Designing a minibinder for the Por secretion system C-terminal sorting domain

Our target is the Por secretion system C-terminal sorting domain from Chryseobacterium.

Target sequence: MISQGSFKDFSVKITSGLAVNDVNGPKTTEISIYPNPADTFVEVKNLKGKADYSIFSADGRLVQQGEIDANNRINVASLIKGMYVITLKDDKNTYNTKLIKK

Starting binder: SKSDDKKKAIRELFQIFVEMLDQVEELKEEGAGPEEIIAVREKYLERVEEWGKKNPEFKKRYDKYAKMIKEQIESLKKKN

In silico complex, binder last:
């Protein structure tokens, strides 16, 4: 009988990956945003100098873009409730993630 | 209608990209390294390109998504 093999496959699905740093605090230079879901603002963590951002709606439209510098917030108050993709790009790094507007 | 078909196609492409982002986030939470994250992004780059072959009228849109994926792959390769 080989039914025991299926339980081994189940255990493989449970990988032990303890996230070293979550979206709040990447270890080195990785840019991140919070809070997410967002109400009025998202903050950009680990930003060094200036960066460009772009926010895309589920319909594929660019709904907001701009330039930010260190410690700036992105004002998302004008976005309607929904799911978006945000891209942040500086001269060395590109980051994209799902943005949920409350 | 034609307008509804267009909206459905655009939504499909968006969902492919979001699915990639969800898988990448799961890998980061599991402590995966950059090679695993790059592999997921490469898988979804192929999915976006395959979607584009079936939907050539949306070339500007899927080119934009493909460009975003490629840029992230290159960024991860430079850091590691």
């Amino acid at each position: 009988m080989i039914s025991q093999g299926s339980f081994k496959d189940f255990s493989v699905k449970i990988t032990s990956g303890l996230a070293v740093n979550d979206v709040n605090g990447p270890k080195t230079t990785e840019i991140s945003i919070y809070p997410n879901p967002a109400d009025t603002f998202v903050e950009v963590k680990n930003l060094k100098g200036k960066a460009d951002y772009s926010i895309f709606s589920a319909d594929g439209r660019l709904v907001q873009q701009g330039e930010i510098d260190a410690n700036n917030r992105i004002n998302v108050a004008s976005l309607i409730k929904g799911m978006y993709v945000i891209t942040l790009k500086d001269d060395k790094n590109t980051y994209n993630t799902k943005l949920i507007k409350k | 209608s034609k307008s509804d078909d267009k909206k459905k196609a655009i939504r499909e492409l968006f969902q492919i990209f979001v699915e990639m982002l969800d898988q990448v986030e799961e890998l980061k939470e599991e402590g995966a390294g950059p090679e695993e994250i790059i592999a997921v992004r490469e898988k979804y780059l192929e999915r976006v390109e395959e979607w584009g072959k079936k939907n050539p009228e949306f070339k500007k849109r899927y080119d934009k998504y493909a460009k975003m994926i490629k840029e992230q792959i290159e960024s991860l390769k430079k850091k590691n």

Every structure and every effect on binding described here is a computed prediction, with no laboratory measurement behind it.

Design 1. We begin with Phe14Leu, in the binder's first helix, where phenylalanine rests against the target's Ser57, Ala58, Met83, Tyr84 and Val85. Under this substitution, the predicted interface becomes much weaker. The binder no longer has a reliable placement. Leucine is hydrophobic too, but probably cannot cover this patch of loop and strand as a broad, flat ring does.

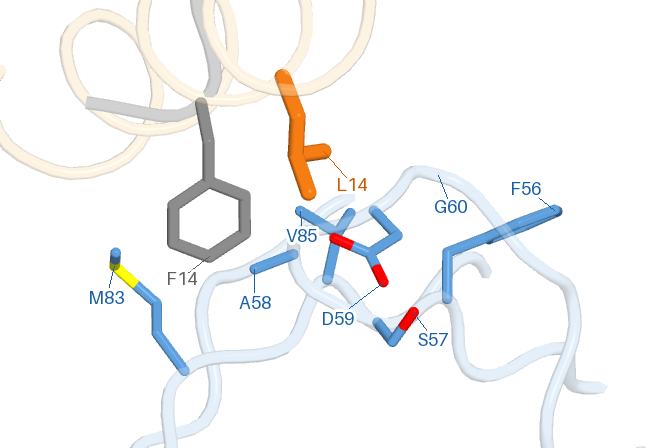
Phe14Leu near the target's Ser57, Ala58, Met83 and Val85, with old side chains gray, new ones orange and target residues blue throughout the close-ups. Dashes in these pictures mark polar contacts in a single prediction; a bond that most other predictions lack is treated as absent in the text.

Design 2. Next come Asp5Arg, Arg61Tyr and Ser75Gln. Asp5 makes no lasting contact. In the third helix, Arg61 hydrogen-bonds to the backbone of the target's Asp59, and Ser75 grazes its Lys92, Asn93 and Thr94. Against the starting binder, this design likely wins on binding by a wide margin. Gln75 now lies against Asn93 and Thr94 and hydrogen-bonds to the Thr94 backbone, while Arg5 and Tyr61 hold no steady contact. The binder's Leu21 loses the target's Val85, and its Arg41 loses a bond to Asn96. Glutamine's longer reach may explain the gain, though it is not tested alone. We keep all three substitutions.

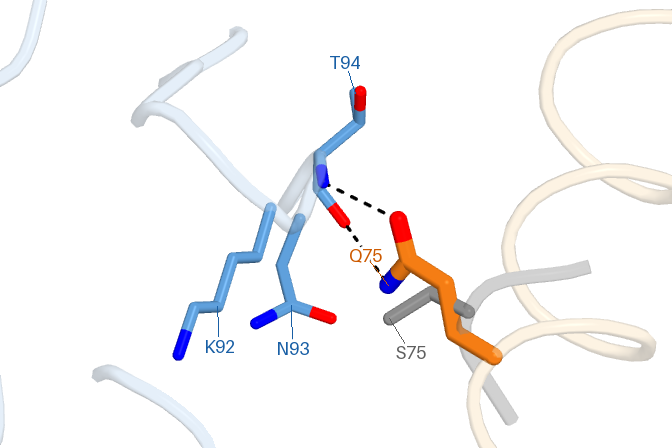
Ser75Gln beside the target's Lys92, Asn93 and Thr94.

Design 3. Now we try Gln75Arg, replacing the glutamine that meets the target's Asn93 and Thr94. Should we make this substitution, recognition is expected to deteriorate. Arginine forms a salt bridge with the target's Glu30 and leans on Asn93 and Tyr95, but gives up Thr94. An exposed charge pair apparently does not repay that lost packing and backbone hydrogen bond. Gln75 stays.

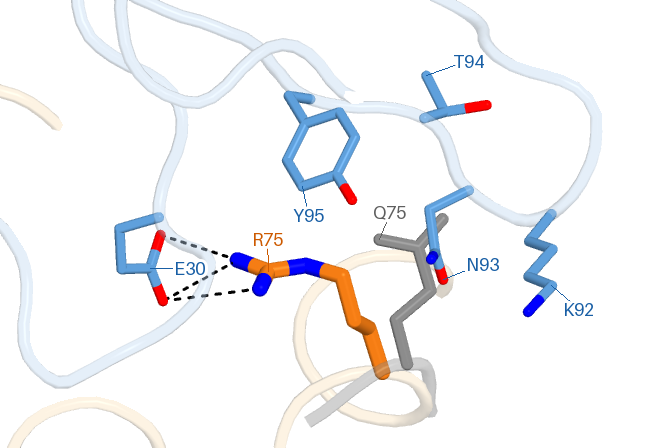
Gln75Arg among the target's Glu30, Asn93, Thr94 and Tyr95.

Design 4. Gly52Gln changes a second-helix residue with no steady target contact. Under it, the modelled interface becomes stronger. Gln52 makes no lasting contact either, but the binder shifts, bringing its Tyr61 against the target's Gly60, and its Lys64 and Met68 against Phe56. Glutamine favors a helix more than glycine does, so it may act indirectly by steadying the fold. We carry it forward.

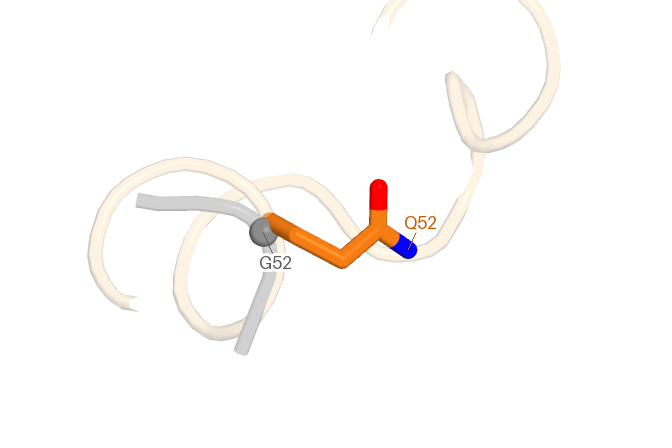
Gly52Gln, with the earlier binder overlaid on the new pose and no target residue near enough to draw.

Design 5. We combine Glu29Ala in the first helix with Val40Ala and Arg41Tyr in the second. None of these positions currently holds on to the target. Against the best design so far, the combination likely wins on binding. The new side chains make no steady contacts, and the binder's Met68 loses its packing on the target's Phe56, so the contacts do not explain the gain. All three are kept.

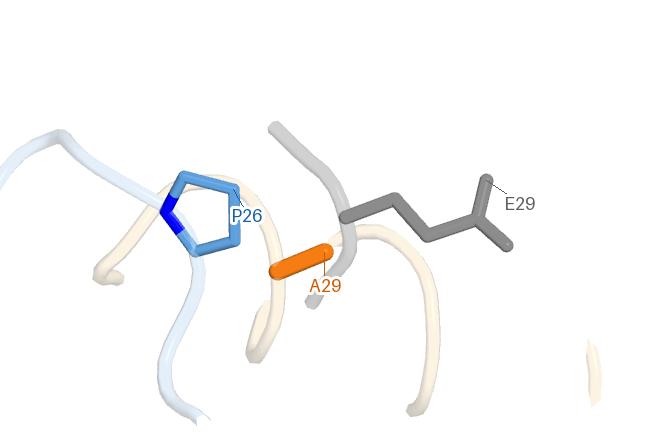
Glu29Ala near the target's Pro26.

Design 6. Here we make Phe14Thr, Lys28Arg and Tyr61Leu. Phe14 covers the target patch from design 1, Lys28 forms a salt bridge with the target's Glu30, and Tyr61 rests on its Gly60. Should we make these substitutions, predicted recognition deteriorates sharply. Arg28 preserves the salt bridge, but Thr14 holds only Ala58, through packing and a backbone hydrogen bond. Leu61 just brushes Gly60, and the binder's Leu21 loses the target's Lys98. Uncovering the hydrophobic Met83 and Val85 is a plausible cause, in line with design 1.

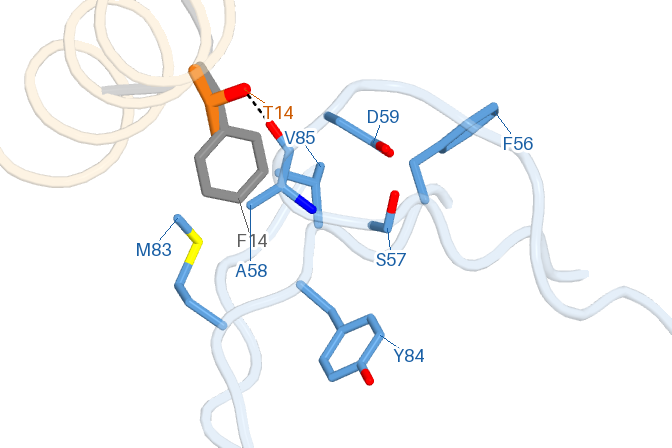
Phe14Thr beside the target's Ser57, Ala58, Met83, Tyr84 and Val85.

Design 7. Consider Leu21Met, Asp22Ala and Lys79Asn. Leu21 lies along the target's strand at Asn96, Thr97 and Lys98, Asp22 pairs with that lysine's charge, and Lys79 grazes the target's Asn93. Under these substitutions, the computed interface becomes far weaker. No convincing complex emerges. Alanine cannot form the salt bridge and methionine is more flexible than leucine, so the hold around Lys98 may suffer twice.

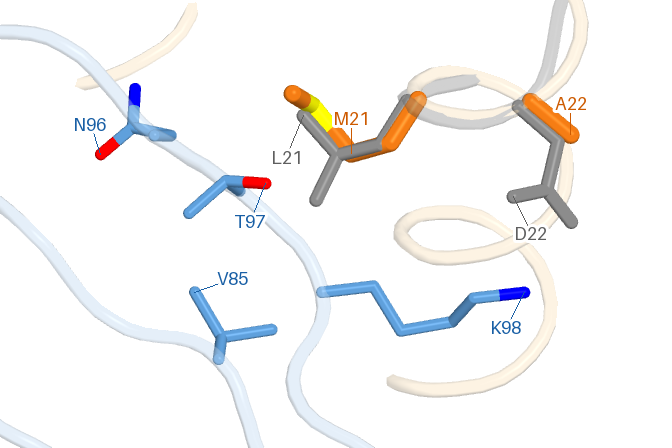
Leu21Met and Asp22Ala, overlaid on the earlier pose, beside the target's Asn96, Thr97 and Lys98.

Design 8. We turn to Ile10Asn, Phe14Tyr and Leu21Trp, all along the first helix. Ile10 touches the target's Asp59, Phe14 the patch around Met83, and Leu21 the strand ending at Lys98. Against the best design so far, this one likely loses heavily on binding. Its position on the target is uncertain. Added polarity at 10 and 14 could be costly to bury, and tryptophan may crowd the strand, but we cannot separate these effects.

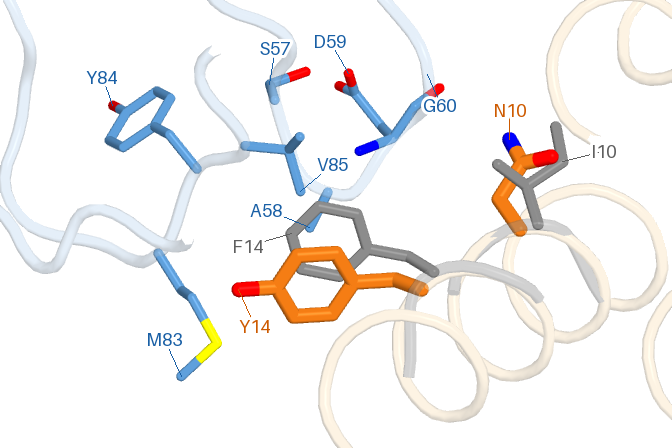
Phe14Tyr and Ile10Asn, overlaid on the earlier pose, near the target's Ala58, Asp59, Met83 and Val85.

Design 9. Phe14Leu returns with Leu21Ala and Lys64Leu. Phe14 and Leu21 cover the target's strands, while Lys64, in the third helix, lies against its Phe56. Should we make all three, recognition is predicted to deteriorate greatly. The binder finds no dependable pose. Phe14Leu alone was enough for that earlier, and alanine at 21 probably removes more packing, so we learn little about position 64.

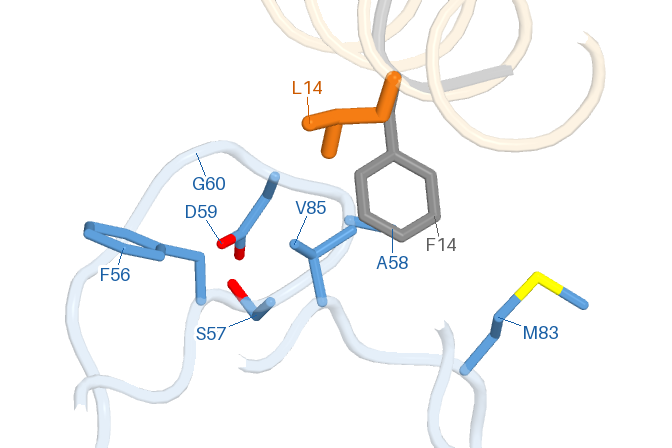
Phe14Leu, overlaid on the earlier pose, near the target's Phe56, Ala58, Met83 and Val85.

Design 10. The next set is Ile10Leu, Leu21Phe and Asp22Pro, at positions facing the target's Asp59, its Asn96 to Lys98 strand, and the Lys98 charge, respectively. Under this set, the predicted interface becomes much weaker. There is no trustworthy pose to inspect. Proline is a natural suspect, since it removes the negative charge and lacks the backbone hydrogen a helix needs, though the larger ring at 21 may contribute.

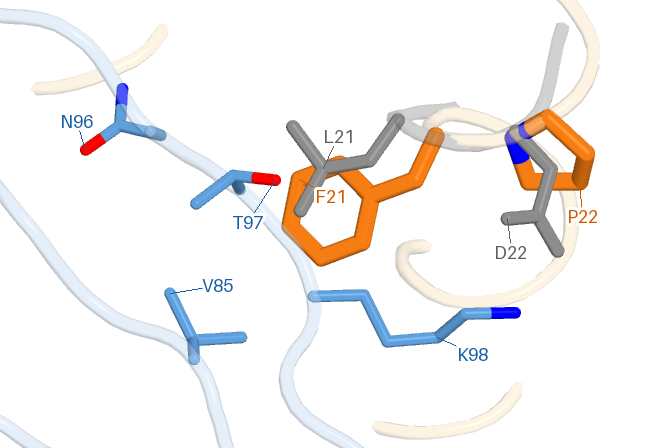
Leu21Phe and Asp22Pro, overlaid on the earlier pose, beside the target's Asn96, Thr97 and Lys98.

Design 11. We try Ile10Val, Phe14Leu and Gln72Glu. Ile10 and Phe14 meet the target's loop around Ala58 and Asp59, and Gln72 hydrogen-bonds to its Thr94, backbone included. Against the best design so far, this design likely loses on binding by a long way. Its placement is unresolved. Leucine at 14 could account for that, although glutamate also lacks the amide with which glutamine donates hydrogen bonds.

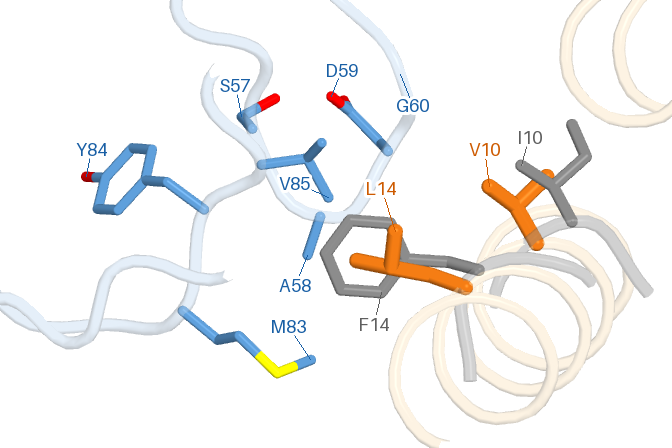
Phe14Leu and Ile10Val near the target's Ala58, Asp59, Met83 and Val85.

Design 12. Now take Ile10Leu, Arg11Gln and Asp22Asn. Ile10 rests on the target's Asp59, Arg11 skims its Ala58, and Asp22 makes the salt bridge to Lys98. Should we make these substitutions, modelled recognition deteriorates steeply. Leu10 and Gln11 keep much the same contacts as before, but Asn22 offers Lys98 only a hydrogen bond, and the binder's Val18 loses that lysine. Because asparagine is close to aspartate in shape, this suggests that the charge matters, without isolating it.

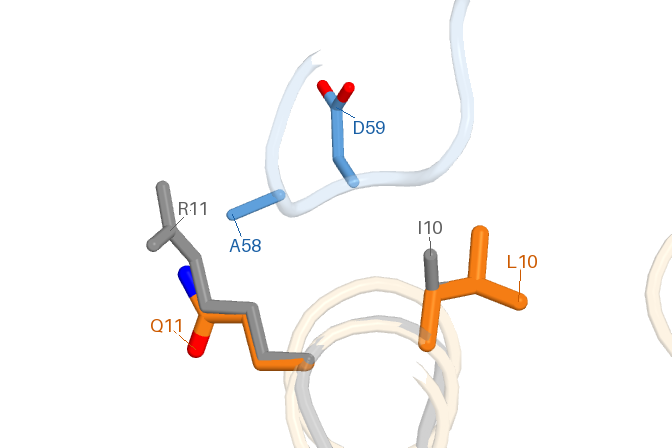
Ile10Leu and Arg11Gln beside the target's Ala58 and Asp59, with the earlier binder overlaid on the new pose.

Design 13. Ile10Trp alone replaces the isoleucine lying against the target's Asp59. Under it, the interface is expected to become weaker. Tryptophan keeps Asp59 and also reaches Gly60, so broader contact does not mean better predicted binding. Perhaps this small, polar loop has little to offer such a large ring.

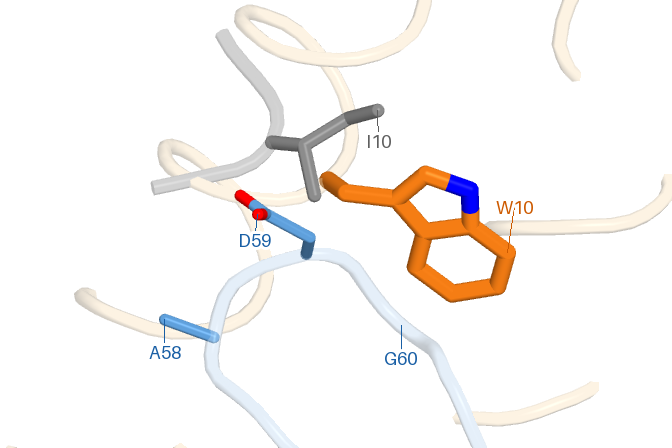
Ile10Trp beside the target's Ala58, Asp59 and Gly60.

Design 14. We combine Phe14Ile, Glu30Arg and Met68Asp. Phe14 covers its usual patch, the binder's own Glu30 has no steady contact, and Met68 brushes the target's Val85, Thr87 and Asn96. Against the best design so far, this one likely loses on binding by a large margin. No reliable arrangement appears. Isoleucine probably shares leucine's shortcoming at 14, and aspartate at 68 would put a charge near the hydrophobic Val85.

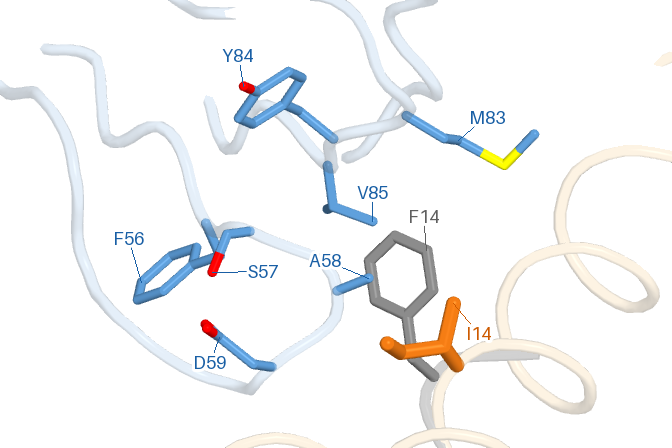
Phe14Ile, overlaid on the earlier pose, near the target's Ser57, Ala58, Met83 and Val85.

Design 15. Next are Asp22Ser, Lys64Ser and Glu71Leu. The old residues supply the salt bridge to the target's Lys98, packing on its Phe56 and a hydrogen bond to its Thr94. Should we replace them, predicted recognition deteriorates severely. The binder has no well-defined place on the target. Serine is uncharged and short, and leucine's side chain cannot hydrogen-bond, so several separate holds may fail together.

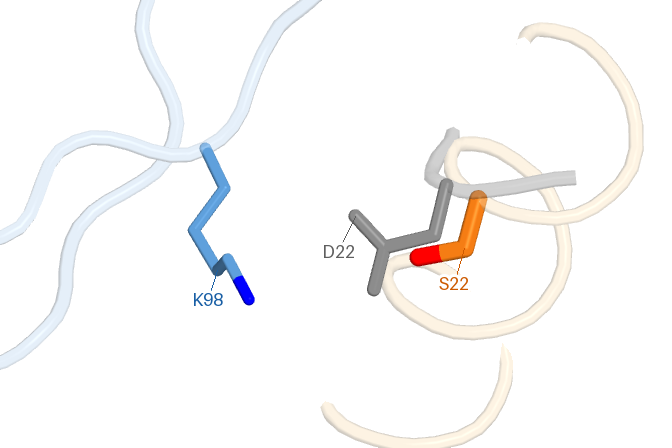
Asp22Ser beside the target's Lys98.

Design 16. Here we have Ala29Ser, Glu71Asn and Gln75Met. Ala29 makes no lasting contact, whereas Glu71 and Gln75 both hydrogen-bond to the target's Thr94. Under these substitutions, the computed interface becomes weaker. Met75 still lies against Asn93 and Thr94 but forms no hydrogen bond. Ser29 and Asn71 hold nothing steadily, and the binder's Leu21 loses the target's Lys98. As in design 3, giving up bonds to Thr94 seems costly.

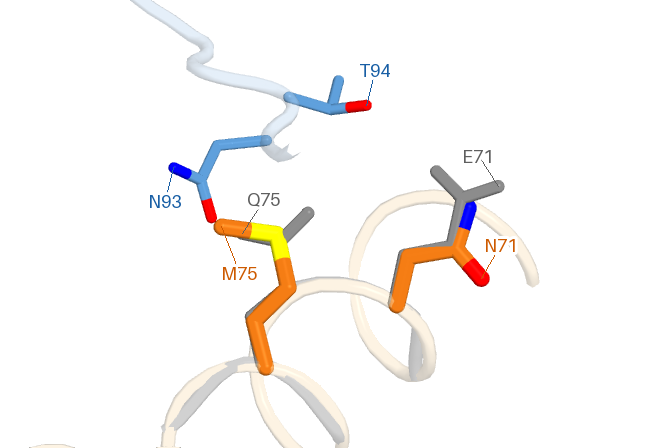
Gln75Met and Glu71Asn beside the target's Asn93 and Thr94, with the earlier binder overlaid on the new pose.

Design 17. We make Leu21Val, Lys28Glu and Glu71Phe. Leu21 lies along the target's Asn96 to Lys98, Lys28 pairs with its Glu30, and Glu71 bonds to its Thr94. Against the best design so far, this design likely loses badly on binding. Its pose cannot be predicted with confidence. Valine has less reach, glutamate could repel the target's Glu30, and phenylalanine cannot supply the hydrogen bond; any of these might contribute.

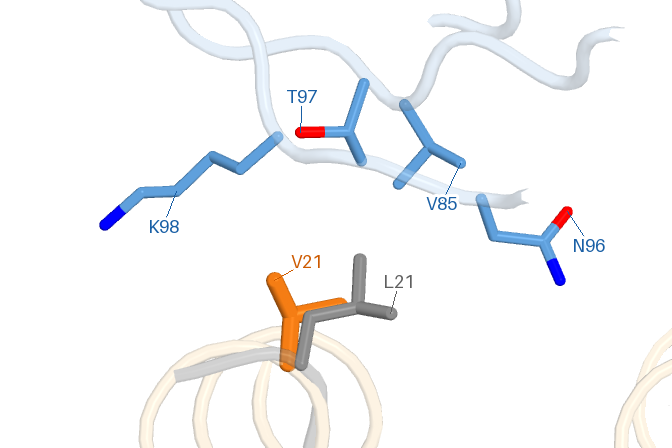
Leu21Val, overlaid on the earlier pose, beside the target's Asn96, Thr97 and Lys98.

The best overall is design 5, carrying Asp5Arg, Glu29Ala, Val40Ala, Arg41Tyr, Gly52Gln, Arg61Tyr and Ser75Gln. It has a confidently modelled interface and is predicted to bind far better than the starting binder.

Final binder: SKSDRKKKAIRELFQIFVEMLDQVEELKAEGAGPEEIIAAYEKYLERVEEWQKKNPEFKKYYDKYAKMIKEQIEQLKKKN

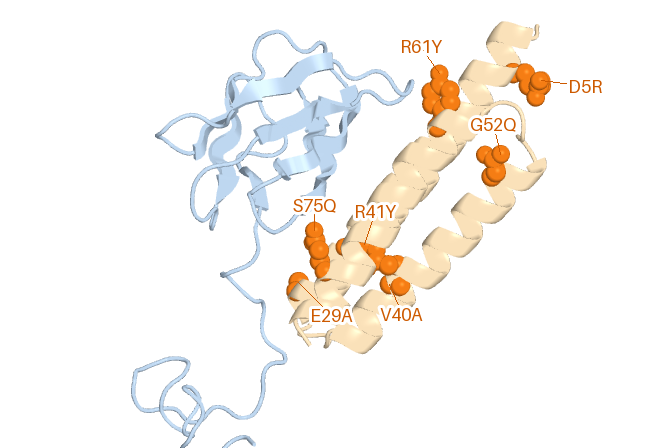
The final complex, with the target pale blue, the binder pale orange and side chains that differ from the start as orange spheres.

So what does this target want? On the binder's first helix, the predictions favor phenylalanine at 14, spanning the target's Ser57, Ala58 and Met83 to Val85, and isoleucine over tryptophan at 10. Phe17 and Val18 add hydrophobic packing but were never varied. Leucine at 21, a negative charge at 22 facing the target's Lys98, and a positive charge at 28 facing its Glu30 also look worth keeping, though these were only changed in combinations.

On the third helix, the predictions favor long, polar side chains that hydrogen-bond to the target's Thr94: Glu71, Gln72 and Gln75, with the clearest evidence at 75. The binder's Tyr61 and Lys64 add packing on the target's Gly60 and Phe56. Away from the interface, glutamine is favored over glycine at 52.

The predictions argue against shrinking the ring at 14, neutralizing 22, or trading the Thr94 hydrogen bonds for a new salt bridge or for packing alone.